Interviewer: The target is a DUF4262 domain-containing protein from Streptomyces.

Target sequence: MSADQFDFMTEYLYRAARTIGEHGYIVQPVVSDGHSAPYSYTIGLHQSHGYELVMTGLGPEVANGVLHNLVERFKDSAGPAPDVSLDGVLADGFQVRMRRVGSLKDFSLHRAIFGDDSRPPYWQVVWPDTAGVFPPDPGCSISVEGQPLL

Starting minibinder: QRIISPDSPLYKEAKIYIKAFKRIKDDPDLSEKARKIIKEILEIDENEELTEEVIEKIRRVIYELKGTGDELKLLRALIQVFKQ

Here is the predicted structure of the unmutated complex.
Amino acid sequence: MSADQFDFMTEYLYRAARTIGEHGYIVQPVVSDGHSAPYSYTIGLHQSHGYELVMTGLGPEVANGVLHNLVERFKDSAGPAPDVSLDGVLADGFQVRMRRVGSLKDFSLHRAIFGDDSRPPYWQVVWPDTAGVFPPDPGCSISVEGQPLL
Amino acid sequence: QRIISPDSPLYKEAKIYIKAFKRIKDDPDLSEKARKIIKEILEIDENEELTEEVIEKIRRVIYELKGTGDELKLLRALIQVFKQ
Repeated sequence: MSADQFDFMTEYLYRAARTIGEHGYIVQPVVSDGHSAPYSYTIGLHQSHGYELVMTGLGPEVANGVLHNLVERFKDSAGPAPDVSLDGVLADGFQVRMRRVGSLKDFSLHRAIFGDDSRPPYWQVVWPDTAGVFPPDPGCSISVEGQPLL
Repeated sequence: QRIISPDSPLYKEAKIYIKAFKRIKDDPDLSEKARKIIKEILEIDENEELTEEVIEKIRRVIYELKGTGDELKLLRALIQVFKQ
């Protein structure tokens, strides 16, 4: 084994910890195993913004870009509100829509890091189909399995 | 055997991991194997040069913690080291 650098897992832990510790948050991807939609969520954002963000159904590279963009846009504002649509985040004039998350059943990593008493609101960033229609609106071509609403 | 340069990123990272290990060394839920290797790392005098042997021990602790599902304890400790 080379002593030039640590392996991938070791480097990931170091970078994640440094980013959260020094910069406040990271975006954590969870890739699809072929049976459930991928999702990405912030860890630590509540410390600066008072909430966390989550996005389902898109690959980690796109979701990472969208979430970081929104964090920056919300830095000096009141933040997300129910059903507010935002342009300039997706290409070609497509918008995203903010949705308050109803249940936090799978975000145990947050509690492991910040304690069981840390229960910030989560906002889901919802993306539309190619006709600009959002789930759960009628006529949306994105299935519940393709973009689960939390 | 080989000594890690104090100016290298590897040296700086290793020192951070050692600080994090100090924070978890007494956790009763860690495996005996992880606690033993952590103890060996922490018994090394801070004034001594950092060697490839120590780097390998750090890797082995991390692999043990991953294998027992305890890597989040290390992540939490690392975050605290960077916050200070």

Designer: All structures and effects here come from computation, with none measured by experiment.

Interviewer: The first step is F82→M, in the binder's fourth helix. What happens?

Designer: Predicted affinity is lower. The phenylalanine lies against target Y14, A17, R18, G21 and E22, while methionine no longer reaches G21 or E22. A broad ring probably covers this helical surface better than a narrow, flexible chain. The starting design remains the running best.

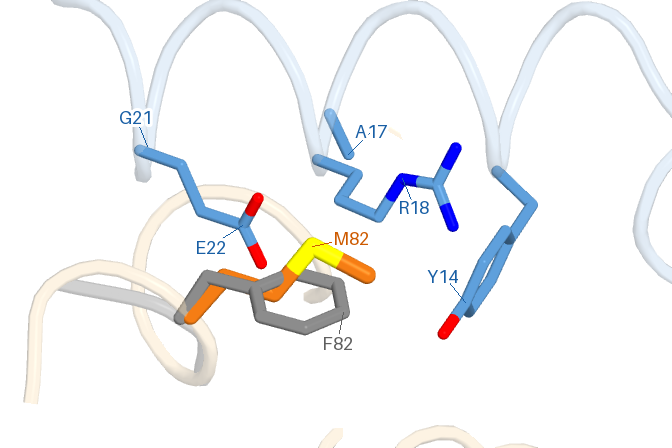
Binder F82→M beside target Y14, A17, R18, G21 and E22, with the old side chain gray, the new one orange and target residues blue. Only one of the repeated predictions is pictured each time, with dashes for its possible hydrogen bonds; some don't hold up in repeat predictions, and the text doesn't count them.

Interviewer: What about E13→H/I79→D, in helices 1 and 4?

Designer: That is a large predicted loss. Binder E13 originally touches target F6 and Y14, and I79 rests on target A17 and I20, but the variant cannot be placed reliably. Burying a charged aspartate against those nonpolar residues is a plausible cause, though this pair cannot separate the edits.

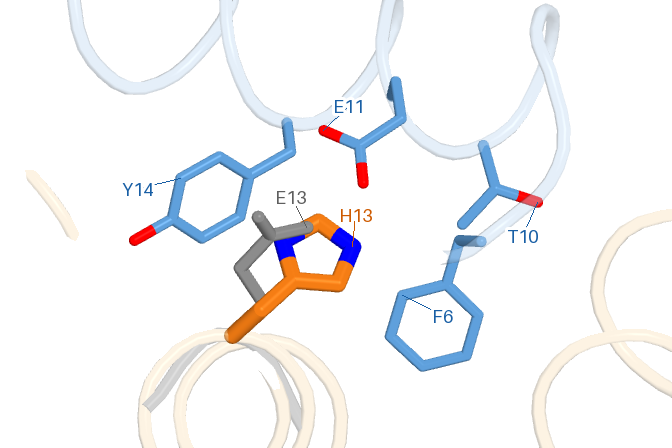
Binder E13→H, overlaid on the earlier pose, near target F6, T10, E11 and Y14.

Interviewer: How does L78→F, in helix 4, fare?

Designer: It is predicted to bind worse. Leucine fits against target L13 and A17, whereas phenylalanine meets target F8 and M9, and the binder shifts. I infer that the ring is too bulky for the original arrangement, so L78 stays.

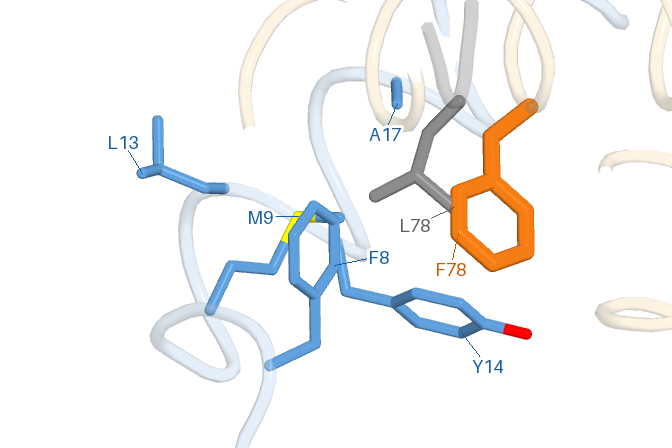
Binder L78→F with target F8, M9, L13, Y14 and A17.

Interviewer: Next is E56→Q/K83→R, in helices 3 and 4.

Designer: Predicted affinity is about the same, and neither edit is kept. Binder position 56 goes from no lasting contact to just grazing target M1. Arginine at 83 does what lysine does, lying against target G21 and hydrogen bonding to Q47, as suits another long, positively charged donor.

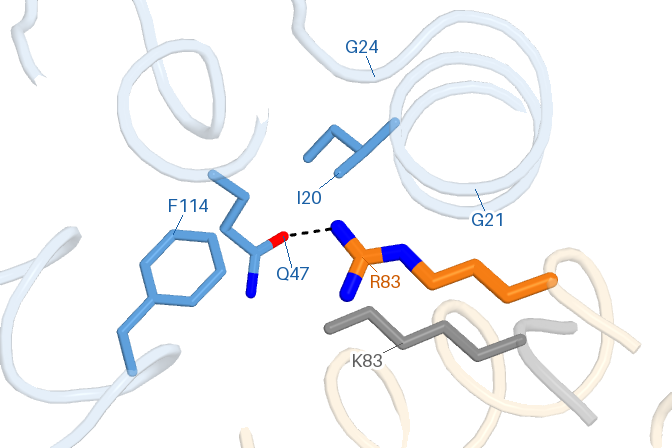
Binder K83→R among target I20, G21, G24, Q47 and F114.

Interviewer: And I58→E, in helix 3?

Designer: The modelled interaction is essentially unchanged. Glutamate gives up the isoleucine's contact with target F6, and binder L10 leaves target A3, D4 and Q5. Meanwhile binder R59 gains a salt bridge to target D7, and binder Y63 reaches F6, which may compensate. The edit is not carried forward.

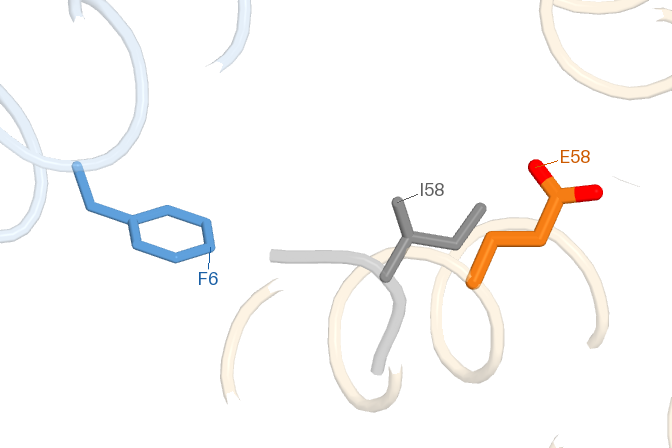
Binder I58→E next to target F6.

Interviewer: What does E13→L/K83→Y do?

Designer: The modelled interface deteriorates sharply, leaving no trustworthy bound arrangement. Leucine removes a negative charge near target E11, which looks harmless in itself. Tyrosine puts a rigid ring in place of the lysine that bonds to target Q47. I suspect that edit more, but either could contribute.

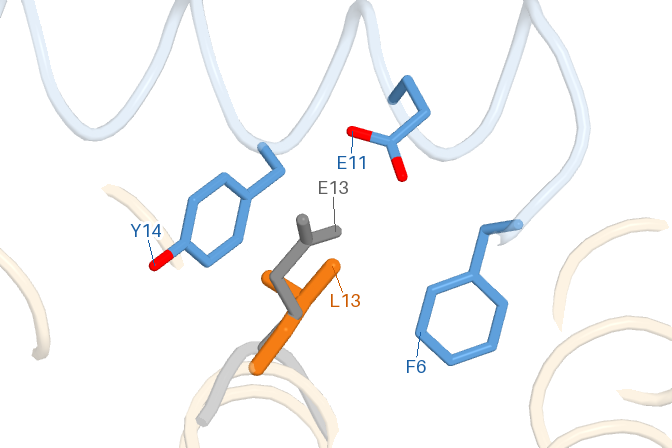
Binder E13→L, superimposed on the earlier pose, with target F6, E11 and Y14.

Interviewer: Then comes I58→G/Y63→F, both in helix 3.

Designer: This pair lowers predicted affinity. Glycine has no side chain to meet target F6, and phenylalanine lacks the hydroxyl for a hydrogen bond to target D7. Neither holds a steady contact, and binder L10 and E13 also lose F6. Glycine may loosen the helix too, but the blame cannot be divided.

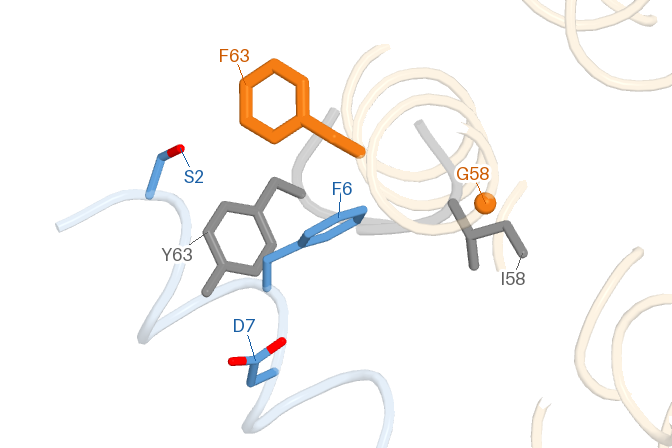
Binder I58→G/Y63→F with target S2, F6 and D7.

Interviewer: What follows from R76→K, in helix 4?

Designer: There is no appreciable predicted change. Both positive side chains only brush target A112 and I113, so little seems to be at stake in this pose. The running best is still the starting design.

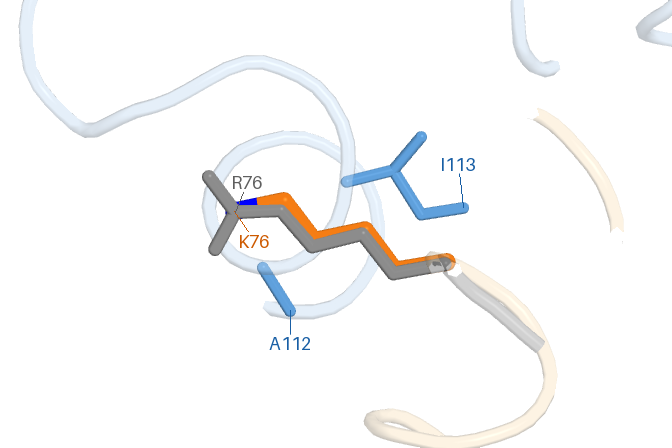
Binder R76→K alongside target A112 and I113.

Interviewer: And E13→H/R59→K, in helices 1 and 3?

Designer: It is predicted to bind about equally well, and is not adopted. Histidine keeps the contacts with target F6 and Y14, and replaces a like-charge encounter with target E11 by a hydrogen bond. Lysine preserves the arginine's contact with F6 and its bonds to the backbone of target S2 and Q5. Since histidine is tolerated here, I79→D becomes the likelier cause of the second step's loss.

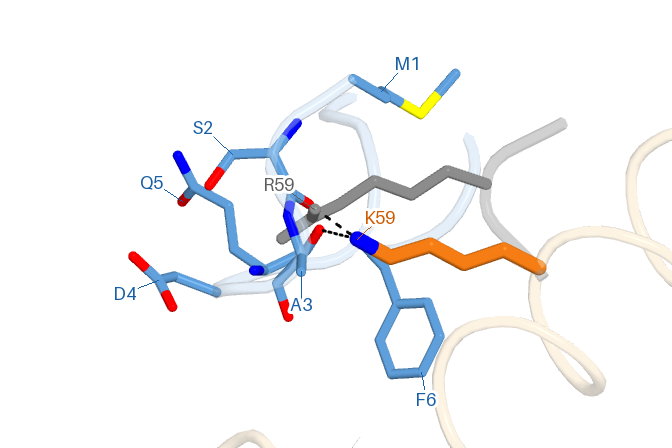
Binder R59→K beside the target stretch from M1 to F6.

Interviewer: How about K66→F, in helix 3?

Designer: The modelled interface improves. Lysine touches target M9, while phenylalanine touches both M9 and L13. These are hydrophobic side chains, so a nonpolar ring probably suits them better than a chain with a charged tip. Binder R76 also settles against target I113. The bond from binder Y63 to target D7 disappears, suggesting it is dispensable. This variant becomes the running best.

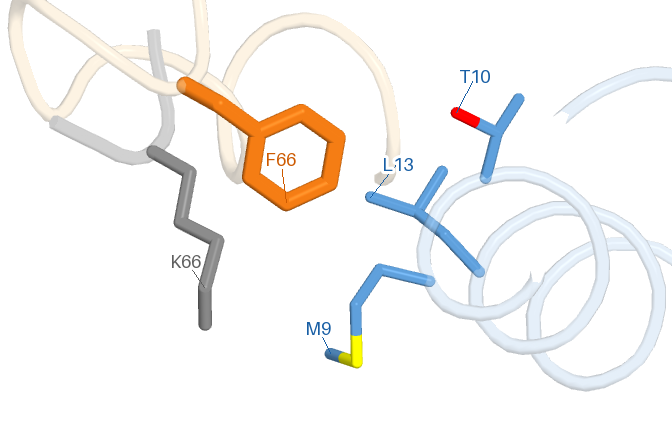
Binder K66→F with target M9, T10 and L13.

Interviewer: On that background, what does E71→G do in helix 4?

Designer: Predicted affinity is much lower. The glutamate leans on target L13, presumably through its carbon stem, and glycine loses that contact. Farther away, binder L10 and Y17 lose target F6, and Y17 also loses target T10. The effect seems to spread across the interface, and the running best is unchanged.

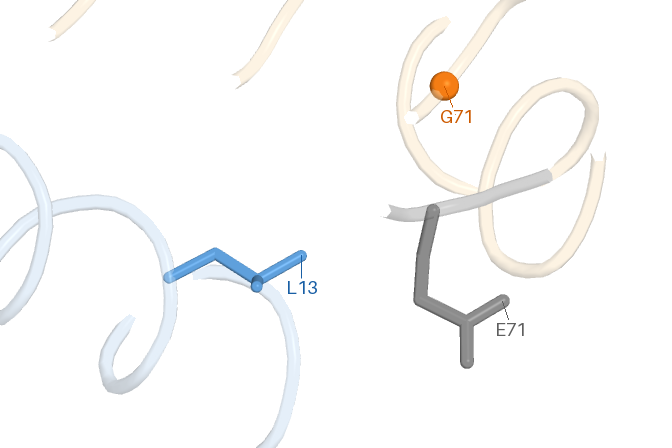
Binder E71→G next to target L13.

Interviewer: What is the result of F82→Y?

Designer: A large predicted loss, with no dependable placement of the binder. Tyrosine adds only a hydroxyl to the ring that lies along the target helix from Y14 to E22. That group may lack room or a hydrogen-bonding partner, though there are no reliable new contacts to confirm it.

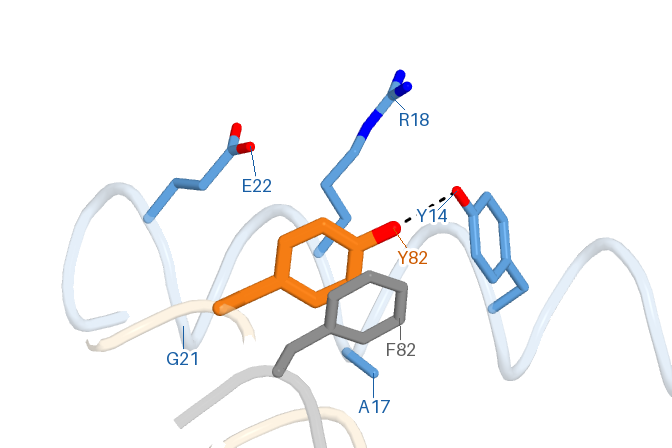
Binder F82→Y with target Y14, A17, R18, G21 and E22.

Interviewer: And its neighbor, K83→F?

Designer: The modelled interaction gets much weaker. Phenylalanine touches target I20, G21 and Q47, but cannot make the lysine's hydrogen bond to Q47. Binder F82 also loses target E22. Extra nonpolar contact apparently does not replace the polar link at this position.

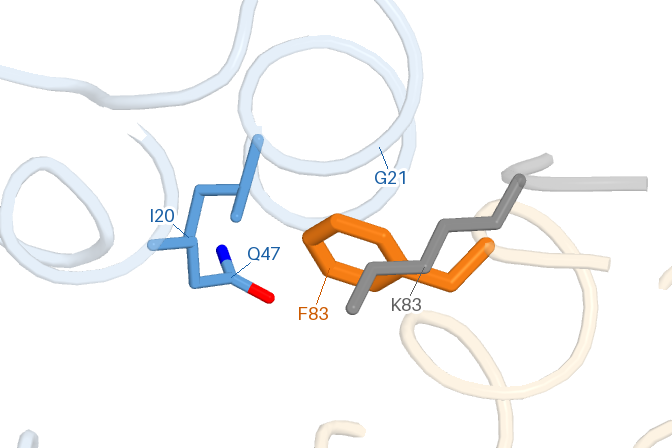
Binder K83→F near target I20, G21 and Q47.

Interviewer: What happens with I79→D by itself?

Designer: It is predicted to bind far worse. The isoleucine's fit against target A17 and I20 gives way to a complex that cannot be modelled with confidence. Aspartate alone is enough to do this, probably because stripping water from its charge is costly and this nonpolar patch offers nothing in return.

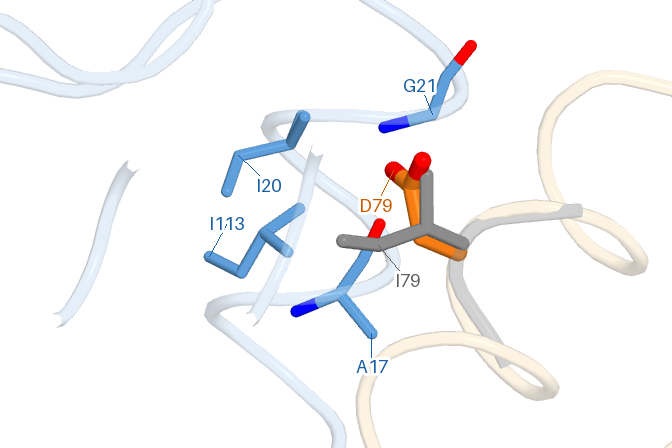
Binder I79→D, overlaid on the earlier pose, with target A17, I20, G21 and I113.

Interviewer: Next is E71→D/K83→I, both in helix 4.

Designer: Predicted affinity falls steeply. The shorter aspartate does not hold target L13, and isoleucine keeps target G21 but loses the bond to Q47. Each echoes an earlier single edit at its position, so both may contribute. Neither is kept.

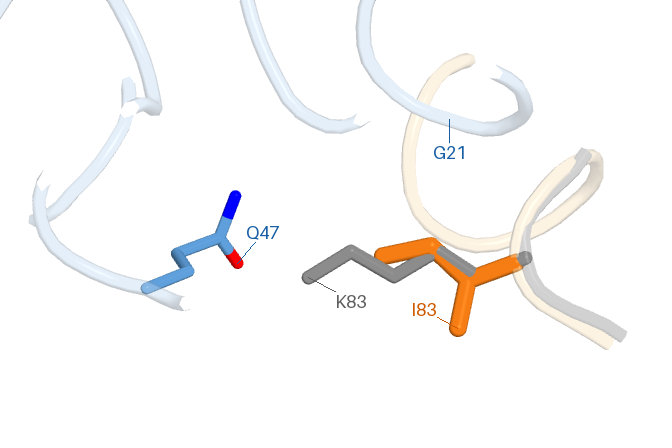
Binder K83→I beside target G21 and Q47.

Interviewer: How does I55→R/F82→L, in helices 3 and 4, turn out?

Designer: The modelled interface deteriorates badly, and no convincing pose emerges. Arginine brings a charge to where isoleucine meets target F6, while leucine removes the ring lying over target A17 and G21. The other replacements of binder F82 make leucine a suspect, without clearing arginine.

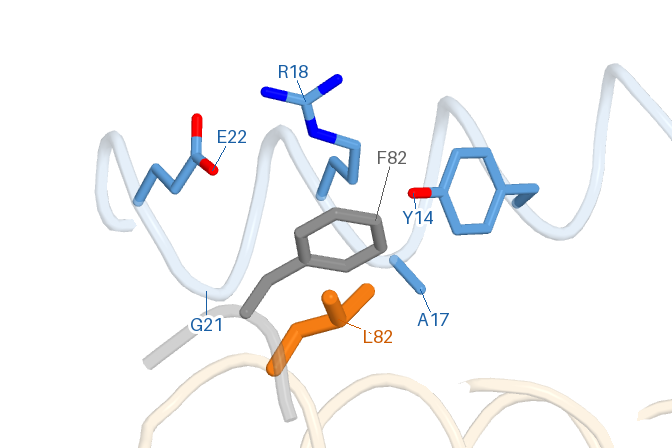
Binder F82→L with target Y14, A17, R18, G21 and E22.

Interviewer: What about E13→W, in helix 1?

Designer: Predicted affinity holds roughly level. Tryptophan keeps target Y14 and removes the like charge near target E11, but loses target F6, as do binder L10 and Y17. New contacts, including binder Y63 on F6 and a salt bridge from R59 to target D7, may balance that. The running best still carries only K66→F.

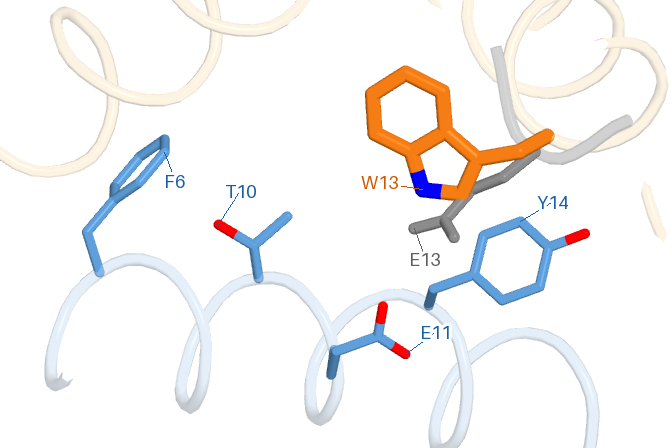
Binder E13→W near target F6, T10, E11 and Y14.

Interviewer: And E71→G/L72→Y, adjacent in helix 4?

Designer: That is a predicted gain, and both edits enter the running best. Glycine again gives up target L13, but position 72 moves from target L109 to F114 and G115. Binder R76 and I79 also reach F114, and L78 gains target Y14, although some contacts go, including binder F66 with target M9.

Since E71→G alone is a large predicted loss, tyrosine makes the difference here, perhaps by drawing helix 4 toward the ring of target F114. Whether glycine helps it fit or is merely tolerated is unknown, because L72→Y never appears alone.

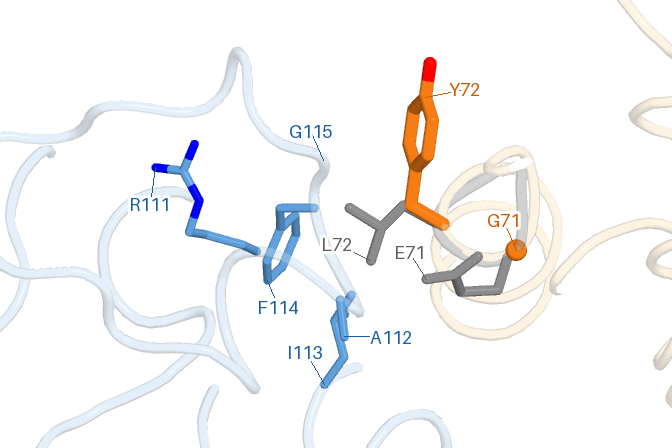
Binder E71→G/L72→Y, with the old binder overlaid on the new pose, beside target R111, A112, I113, F114 and G115.

Interviewer: Which design is best overall?

Designer: The one carrying K66→F/E71→G/L72→Y. It is predicted to bind far better than the start, and its interface is modelled with confidence.

Final sequence: QRIISPDSPLYKEAKIYIKAFKRIKDDPDLSEKARKIIKEILEIDENEELTEEVIEKIRRVIYELFGTGDGYKLLRALIQVFKQ

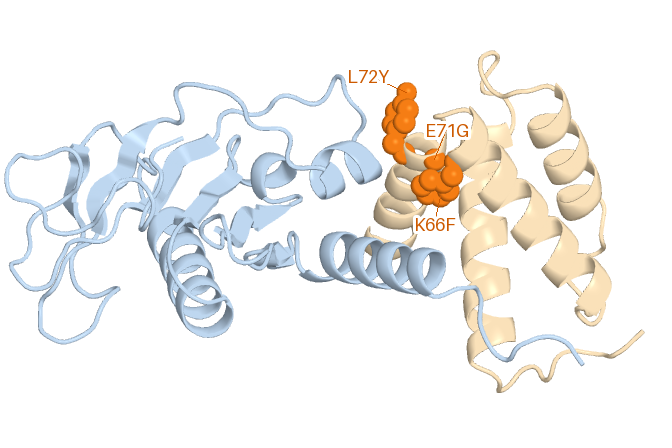
The whole final complex, with the target pale blue, the binder pale orange and the side chains changed by K66→F/E71→G/L72→Y as orange spheres.

Interviewer: What does this target want from a binder?

Designer: The predictions favor a largely hydrophobic face along the target helix from T10 to G21, supplied by binder I62, F66, L75, L78, I79 and F82. Shape matters: phenylalanine beats lysine at 66 and methionine or tyrosine at 82, yet leucine beats phenylalanine at 78. They also favor tyrosine at 72 against target F114 and G115, at least alongside glycine at 71, and a long, positive hydrogen-bond donor at 83, lysine or arginine, for target Q47.

Around target F6, binder L10, Y17 and I55 provide nonpolar cover, while arginine or lysine at 59 bonds to the nearby target backbone. Binder positions 13 and 58 tolerate some quite different side chains.

The predictions argue against aspartate at 79, replacing F82, putting a nonpolar residue at 83, or trimming E71 to glycine on its own. That last case shows that an edit's predicted effect can be overturned by a change next door.